The target is a BLUF domain-containing protein from Novosphingobium.

Target sequence: MRLWKLSYTSVAVGSHDEALRQAHEICARSEDRNARIGVSSVLTLHRGRFAQVLEGPEDAVRAALRRIIGDPRHHSLTVLADAPLVSRRYGAWAMAYRDPRAFLSEQLDDILQQTADVVRAMKATWH

Starting minibinder sequence: MSKLEMIERLMAWIFQDDPEQYNKFMSFLKSELAQGNAVEITELDEENDIRYFRAESGKELSLQL

Here is the predicted structure of the unmutated complex.
Amino acid sequence: MRLWKLSYTSVAVGSHDEALRQAHEICARSEDRNARIGVSSVLTLHRGRFAQVLEGPEDAVRAALRRIIGDPRHHSLTVLADAPLVSRRYGAWAMAYRDPRAFLSEQLDDILQQTADVVRAMKATWH
Amino acid sequence: MSKLEMIERLMAWIFQDDPEQYNKFMSFLKSELAQGNAVEITELDEENDIRYFRAESGKELSLQL
Repeated sequence: MRLWKLSYTSVAVGSHDEALRQAHEICARSEDRNARIGVSSVLTLHRGRFAQVLEGPEDAVRAALRRIIGDPRHHSLTVLADAPLVSRRYGAWAMAYRDPRAFLSEQLDDILQQTADVVRAMKATWH
Repeated sequence: MSKLEMIERLMAWIFQDDPEQYNKFMSFLKSELAQGNAVEITELDEENDIRYFRAESGKELSLQL
């Protein structure tokens, strides 16, 4: 089974405080569905914009994203990541709220580490 | 989607109102990658919301979140 990572940002509808309450409600309501379909996910909110990472079987994460695109609590969705995944970062959580600064550091660390592996592999082939 | 594009979109999200921090990081990263140098996060200062980076060149950069 092929693991897949989808990640996006979107613009929250309403005030930041209302969007934050909605984020926690979304996490609570989505936990059981995500567990059933094998999806791990974290949701965050930063300055009126949601971000979310979905990890799981490719078909499951794509189906989840289609439902998320139709959600009226946000608009202007932009994909941040759409790629195969070797191992889950958030496998312990079917759905959880994540501090946006922790979310940034975790996502950036993953991508920078993958970039470092590519750079080092290219240097090795030159010799 | 390329890894550099993923980083660009992530940085644009977090620094949406801070083009100085966005440009500082992206310029550093692109310059180091062009020289064949990887970049890593070396330290997290959670109390002050600072992130430290080091390139294989030995050059360093910090970001204020």

All structures and binding outcomes here are computational predictions, and none has been measured.

Q: What happens when the binder takes the substitution L29A, in its second helix?

A: Predicted binding is weaker, so the starting design remains the baseline. L29 only grazes target L112, and alanine makes no lasting contact. Elsewhere, binder D17 loses its salt bridge to target R47. A leucine with so little direct contact may matter by supporting the binder's own fold.

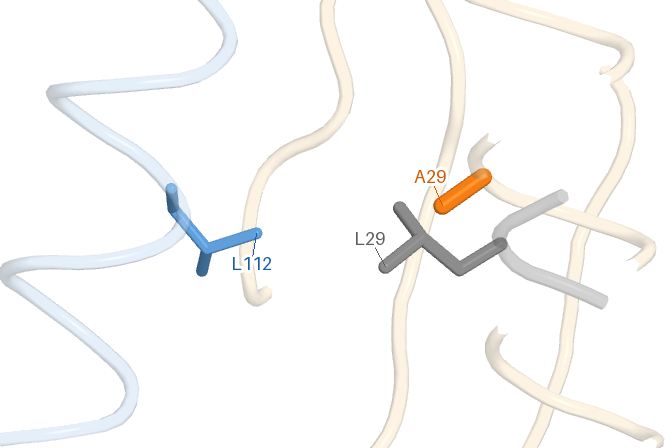
Binder L29A near target L112, with the old side chain in gray, the new one in orange and the target in blue. Dashes in these pictures mark polar contacts in a single prediction; a bond that most other predictions lack is treated as absent in the text.

Q: What about Q16I, in the loop after the binder's first helix?

A: Predicted affinity is higher, and this variant becomes the baseline. Glutamine hydrogen-bonds to target R49; isoleucine gives up that bond and rests against both R47 and R49. Arginine has a hydrocarbon stem beneath its charged tip, which may explain why a nonpolar neighbor suits this pair.

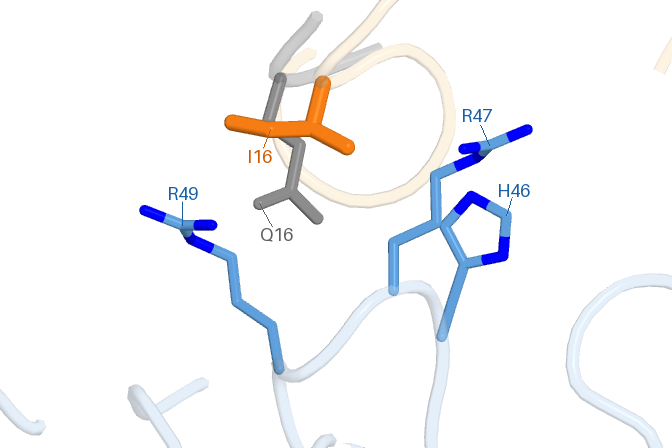
Binder Q16I with target H46, R47 and R49.

Q: How does V39F, in the binder's first strand, fare?

A: Predicted binding is much weaker, and valine stays. Phenylalanine turns a glancing contact with target L112 into a fuller one, but binder L33 loses its contact with target T115. The ring may be too bulky to fit without displacing its neighbors.

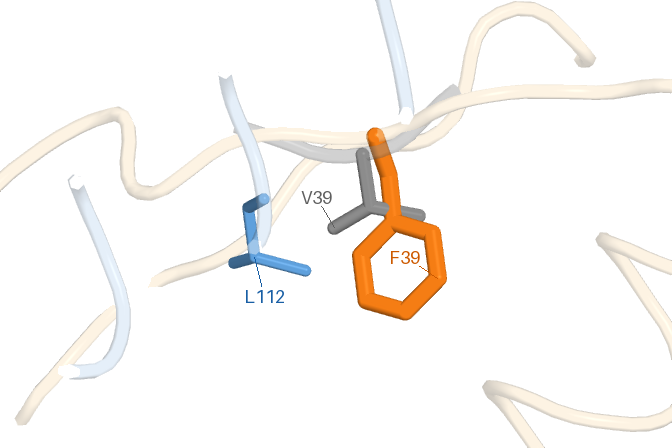
Binder V39F beside target L112.

Q: In the binder's second strand, what does R51L do?

A: It gives stronger predicted binding and joins Q16I in the baseline. Arginine hydrogen-bonds to target S105, whereas leucine lightly brushes L104, S105 and L108. With two target leucines so close, the cost of drawing a charged group partly out of water may exceed what the hydrogen bond repays.

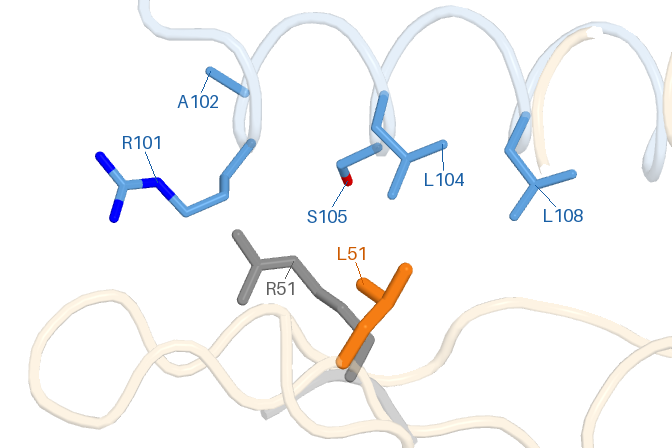
Binder R51L with target R101, A102, L104, S105 and L108.

Q: Suppose the binder takes I16M and L51I together?

A: Predicted affinity is lower, and the pair is dropped. Methionine keeps the contact with target R49 but not R47, and isoleucine loses leucine's light contacts with the target helix. Binder W13 also loses contact with target P100 and a bond to the R49 backbone, though it gains one to T9. Neither substitution can be blamed alone.

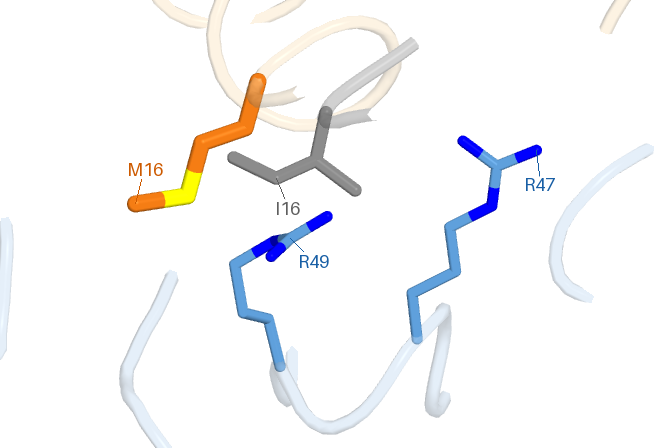
Binder I16M beside target R47 and R49.

Q: What follows from E56D, which shortens an acidic side chain in a binder loop?

A: Predicted binding is about the same, so the baseline stands. Glutamate forms a salt bridge with target K123, while aspartate pairs with target R120, as binder E40 now does too. Trading one basic partner for another appears to be an even exchange.

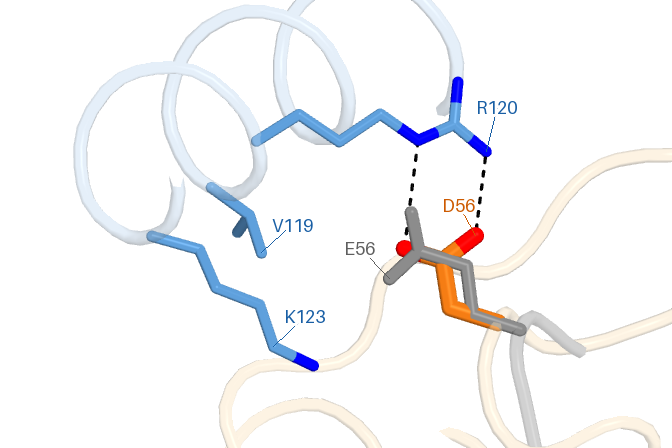
Binder E56D with target V119, R120 and K123.

Q: Back in the second strand, how does L51E compare?

A: The variant has lower predicted affinity, and leucine is kept. Glutamate lies against target S105 and hydrogen-bonds to it. Both a positive and a negative side chain have now made that bond and trailed leucine, suggesting that the sign of the charge is not the issue.

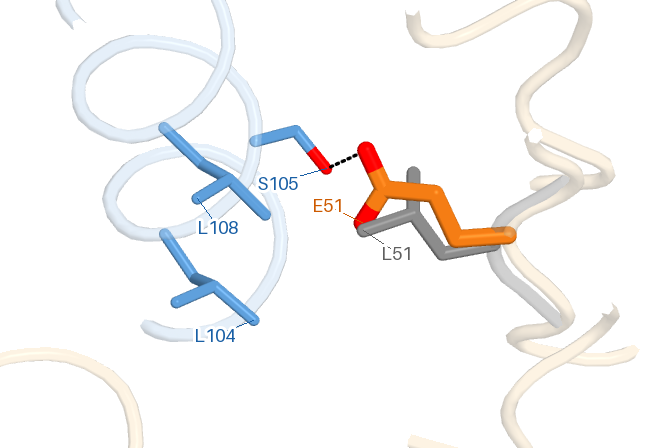
Binder L51E with target L104, S105 and L108.

Q: What is the effect of M1A, at the binder's N terminus?

A: Predicted affinity hardly moves, and the baseline keeps methionine. M1 rests on V79 and L80 in a target strand, whereas alanine has no stable contact. Chain ends are often mobile, so this packing may be worth less than it looks.

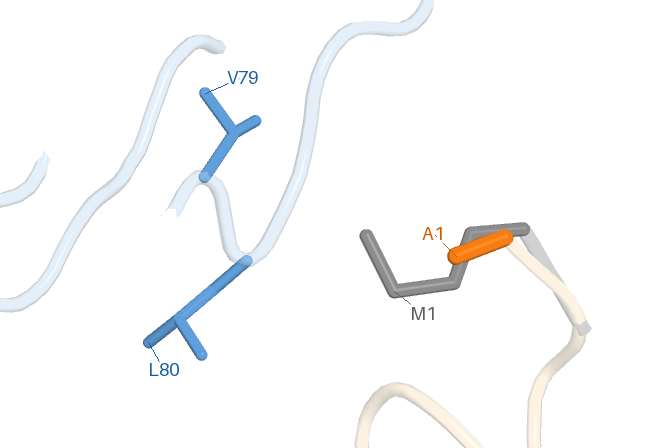
Binder M1A near target V79 and L80.

Q: And two tyrosines, L33Y in the second helix and E56Y in a loop?

A: Predicted binding is essentially unchanged, and neither is adopted. L33 sits against target T115, while Y33 only skims L112 and T115. Y56 replaces the salt bridge to target K123 with packing and a hydrogen bond to R120, and binder G36 loses its backbone bond to K123. Gains and losses may cancel.

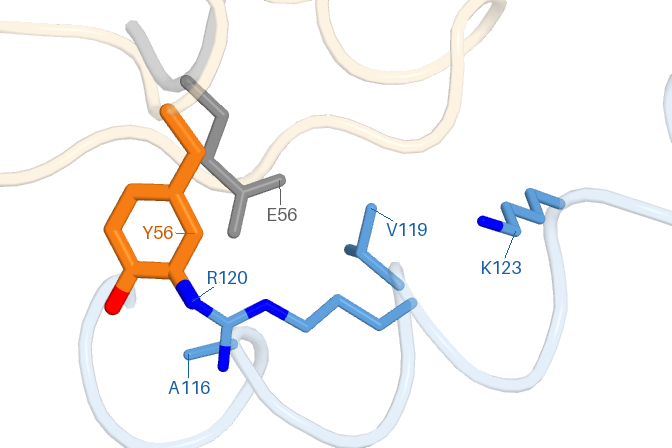
Binder E56Y with target A116, V119, R120 and K123.

Q: What does L51N, with its polar but uncharged side chain, do in the second strand?

A: It weakens predicted binding, so leucine stays. Asparagine hydrogen-bonds to target S105, just as arginine and glutamate do. Since asparagine is neutral, polarity itself is the likelier shared drawback beside target L104 and L108.

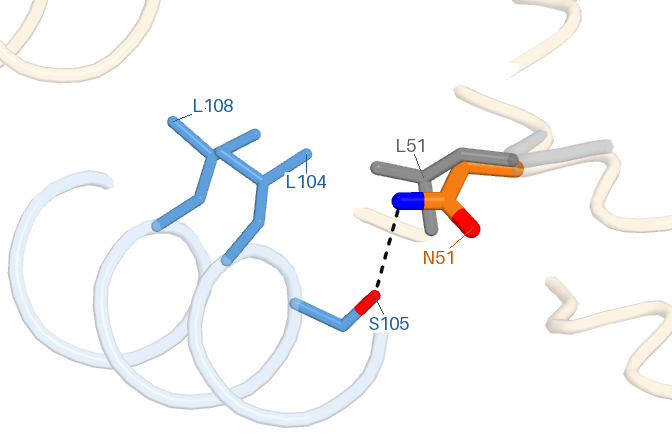
Binder L51N with target L104, S105 and L108.

Q: How about D49R in the second strand, together with L65M at the C terminus?

A: Predicted affinity is similar, leaving the baseline as it is. Binder D49 forms a salt bridge with target R101; arginine still touches R101 but puts like charges together. Methionine retains L65's contact with R101 and loses target L104. The contacts do not explain why the charge reversal is tolerated.

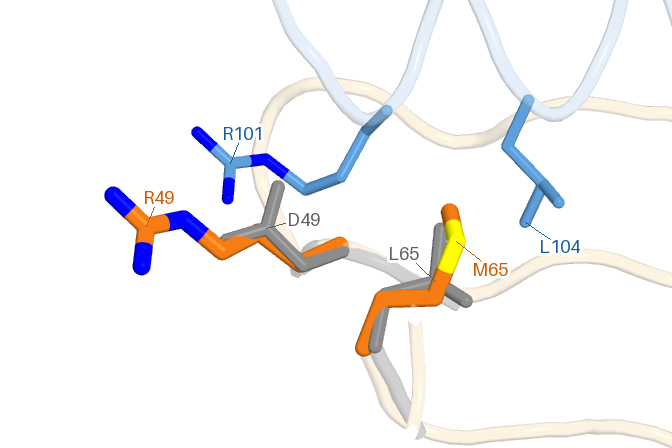
Binder L65M and D49R with target R101 and L104.

Q: What comes of pairing M6Q in the first helix with I41P in the first strand?

A: Predicted affinity is far lower, and both are discarded. Binder residue 6 meets the target only lightly either way. Proline keeps I41's contacts with target D109 and L112 but loses S105 and L108, and binder I7 and F25 also come away from L108. Proline lacks a backbone NH and may distort the strand, though its effect is not separated from that of M6Q.

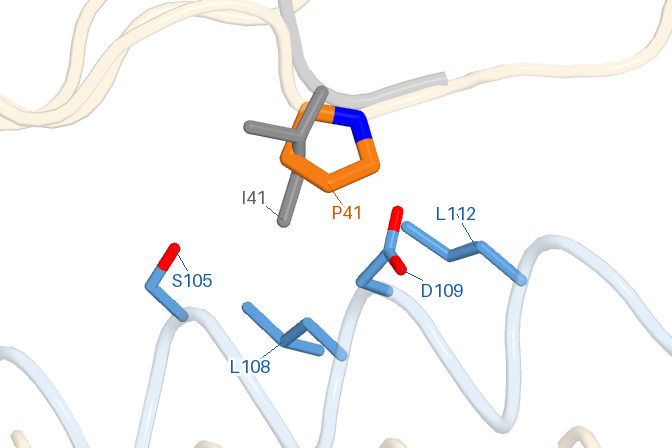
Binder I41P with target S105, L108, D109 and L112.

Q: At the binder's C terminus, what does L65N do?

A: Predicted binding becomes much weaker, so L65 is retained. Leucine lies against target R101 and L104, whereas asparagine just reaches H46 and R101. Binder F25 also loses target L108. Methionine is tolerated here alongside D49R, so nonpolar character may be what counts. Unlike M1, this terminal residue appears to matter.

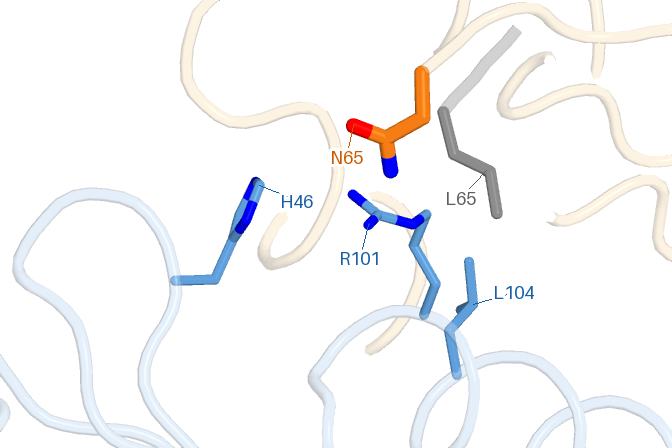
Binder L65N with target H46, R101 and L104.

Q: What if L10Y, in the first helix, comes with L51I?

A: The pair lowers predicted affinity and is not kept. Tyrosine gives up target L104 and L108, reaches L80, A81, F103 and I111, and hydrogen-bonds to S7 and Q107. Binder I51 touches target S105, while binder W13 loses its hold on target R49. Both variants containing L51I disturb W13 and fall behind, but neither isolates that substitution.

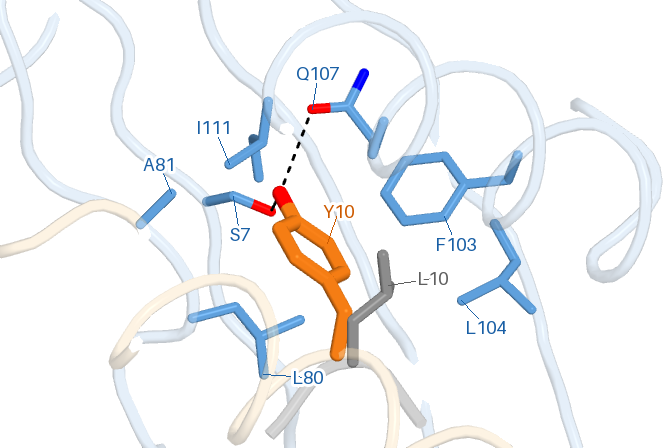
Binder L10Y with target S7, L80, A81, F103, L104, Q107 and I111.

Q: How do A34E, in the second helix, and N37Y, in the following loop, fare together?

A: There is no clear change in predicted binding, and the baseline holds. Binder residue 34 has no persistent target contact in either form, and tyrosine loses N37's faint contacts with target V119 and K123. Both positions seem peripheral.

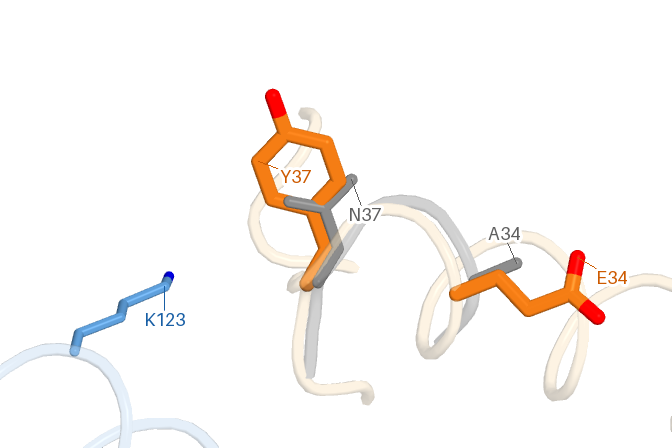
Binder N37Y and A34E with target K123.

Q: Also in the second helix, what is the result of F25L?

A: Predicted affinity is much lower, and phenylalanine stays. Its ring presses on target L108, which leucine scarcely reaches. Farther off, binder R9 loses target L80, and binder D17 no longer rests on target R47. The ring's size and shape probably both cover L108 and brace the binder.

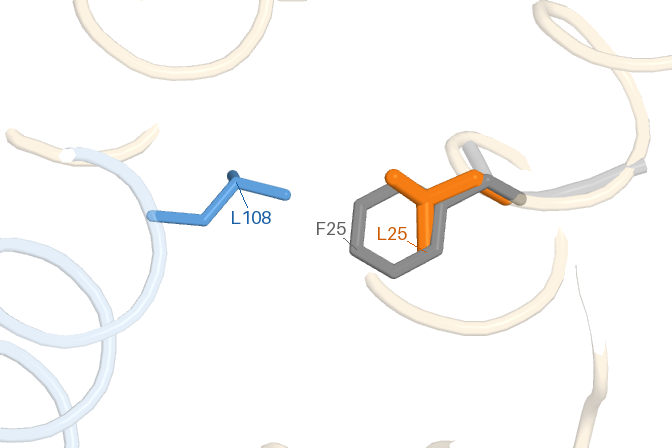
Binder F25L beside target L108.

Q: What does D49E do by lengthening the acid in the binder's second strand?

A: Predicted binding stays level, and aspartate is kept. Glutamate still touches target R101 but loses the salt bridge. Together with the variant containing D49R, this suggests that the bridge contributes little.

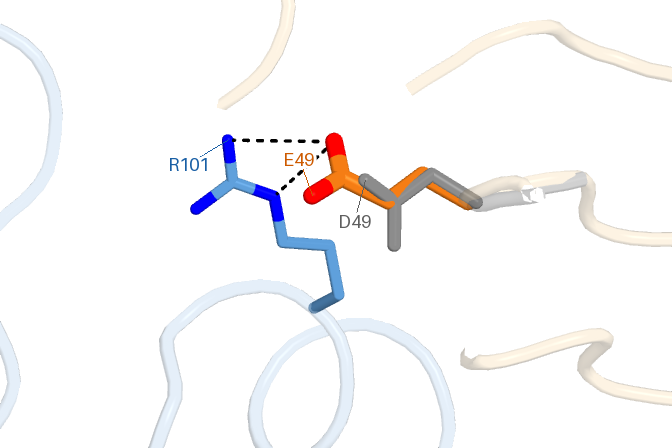
Binder D49E beside target R101.

Q: What happens with I14Y, near the end of the first helix, plus I16M?

A: Predicted binding is stronger, and both enter the baseline. Tyrosine preserves I14's backbone hydrogen bond to target H46 and its packing with H46 and L104, and extends to P100 and R101. Methionine touches target R49 but gives up R47. Binder W13 gains backbone bonding with target R49 and F50, although some contacts elsewhere are lost, including binder L65's with target L104. The ring's wider reach is a plausible cause, but neither substitution is tested alone.

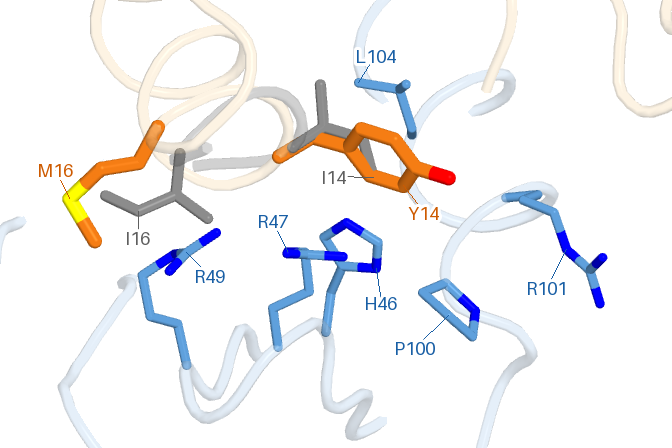
Binder I14Y and I16M with target H46, R47, R49, P100, R101 and L104.

Q: In the same helix, how does L10F compare?

A: Predicted affinity is about equal, so leucine remains. Phenylalanine gains target S7, A81, F103 and I111 but leaves L104 and L108. Binder I7 also loses L108, and binder K3 loses its hydrogen bond to target Q114. The larger side chain seems to redistribute the packing without improving it.

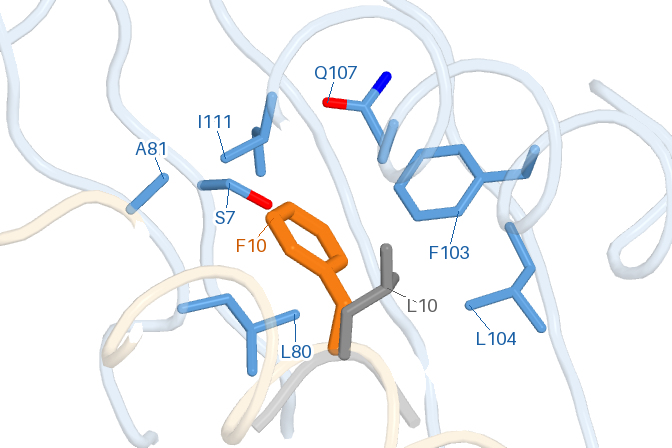
Binder L10F with target S7, L80, A81, F103, L104, Q107 and I111.

The best design overall differs from the start by I14Y, Q16M and R51L. Its predicted binding is much stronger than the starting design's, and its interface is modelled with confidence.

Final sequence: MSKLEMIERLMAWYFMDDPEQYNKFMSFLKSELAQGNAVEITELDEENDILYFRAESGKELSLQL

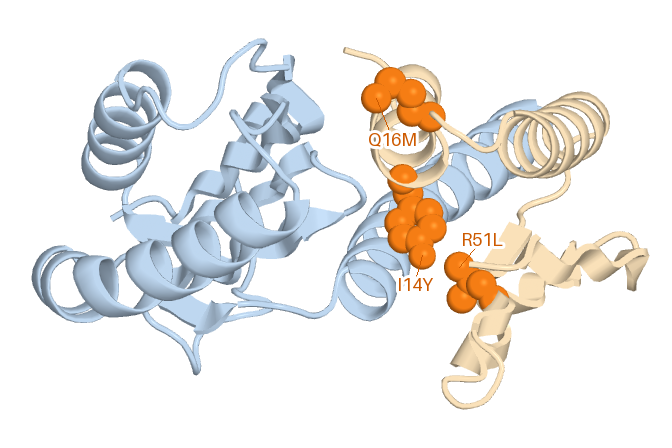
The final complex, with the target in pale blue, the binder in pale orange and the side chains that differ from the start as orange spheres.

Against this target, the predictions favor nonpolar cover along the helix bearing L104, L108, I111 and L112. Binder I7, L10, F25, I41 and F53 converge on target L108, and position 25 does far better with phenylalanine than with leucine. Leucine is the favored residue among those tried at binder position 51, and position 65 appears to need a nonpolar side chain.

At the neighboring patch, binder W13 nestles among target T9, T44, H46, R49, F50, A51, P100 and F103, although no substitution tests its importance. Beside it, the predictions favor tyrosine at 14 paired with methionine at 16; with I14 in place, isoleucine at 16 beats glutamine. The salt bridges made by binder D49 and E56 appear tolerant of change, as do positions 1, 34 and 37.

The predictions argue against polar or charged residues at binder position 51, even when they hydrogen-bond to target S105. They also disfavor asparagine at 65, trimming F25 or L29, a bulky ring at 39, and I41P combined with M6Q. What they reward is close, largely nonpolar packing that leaves the surrounding interface mostly intact.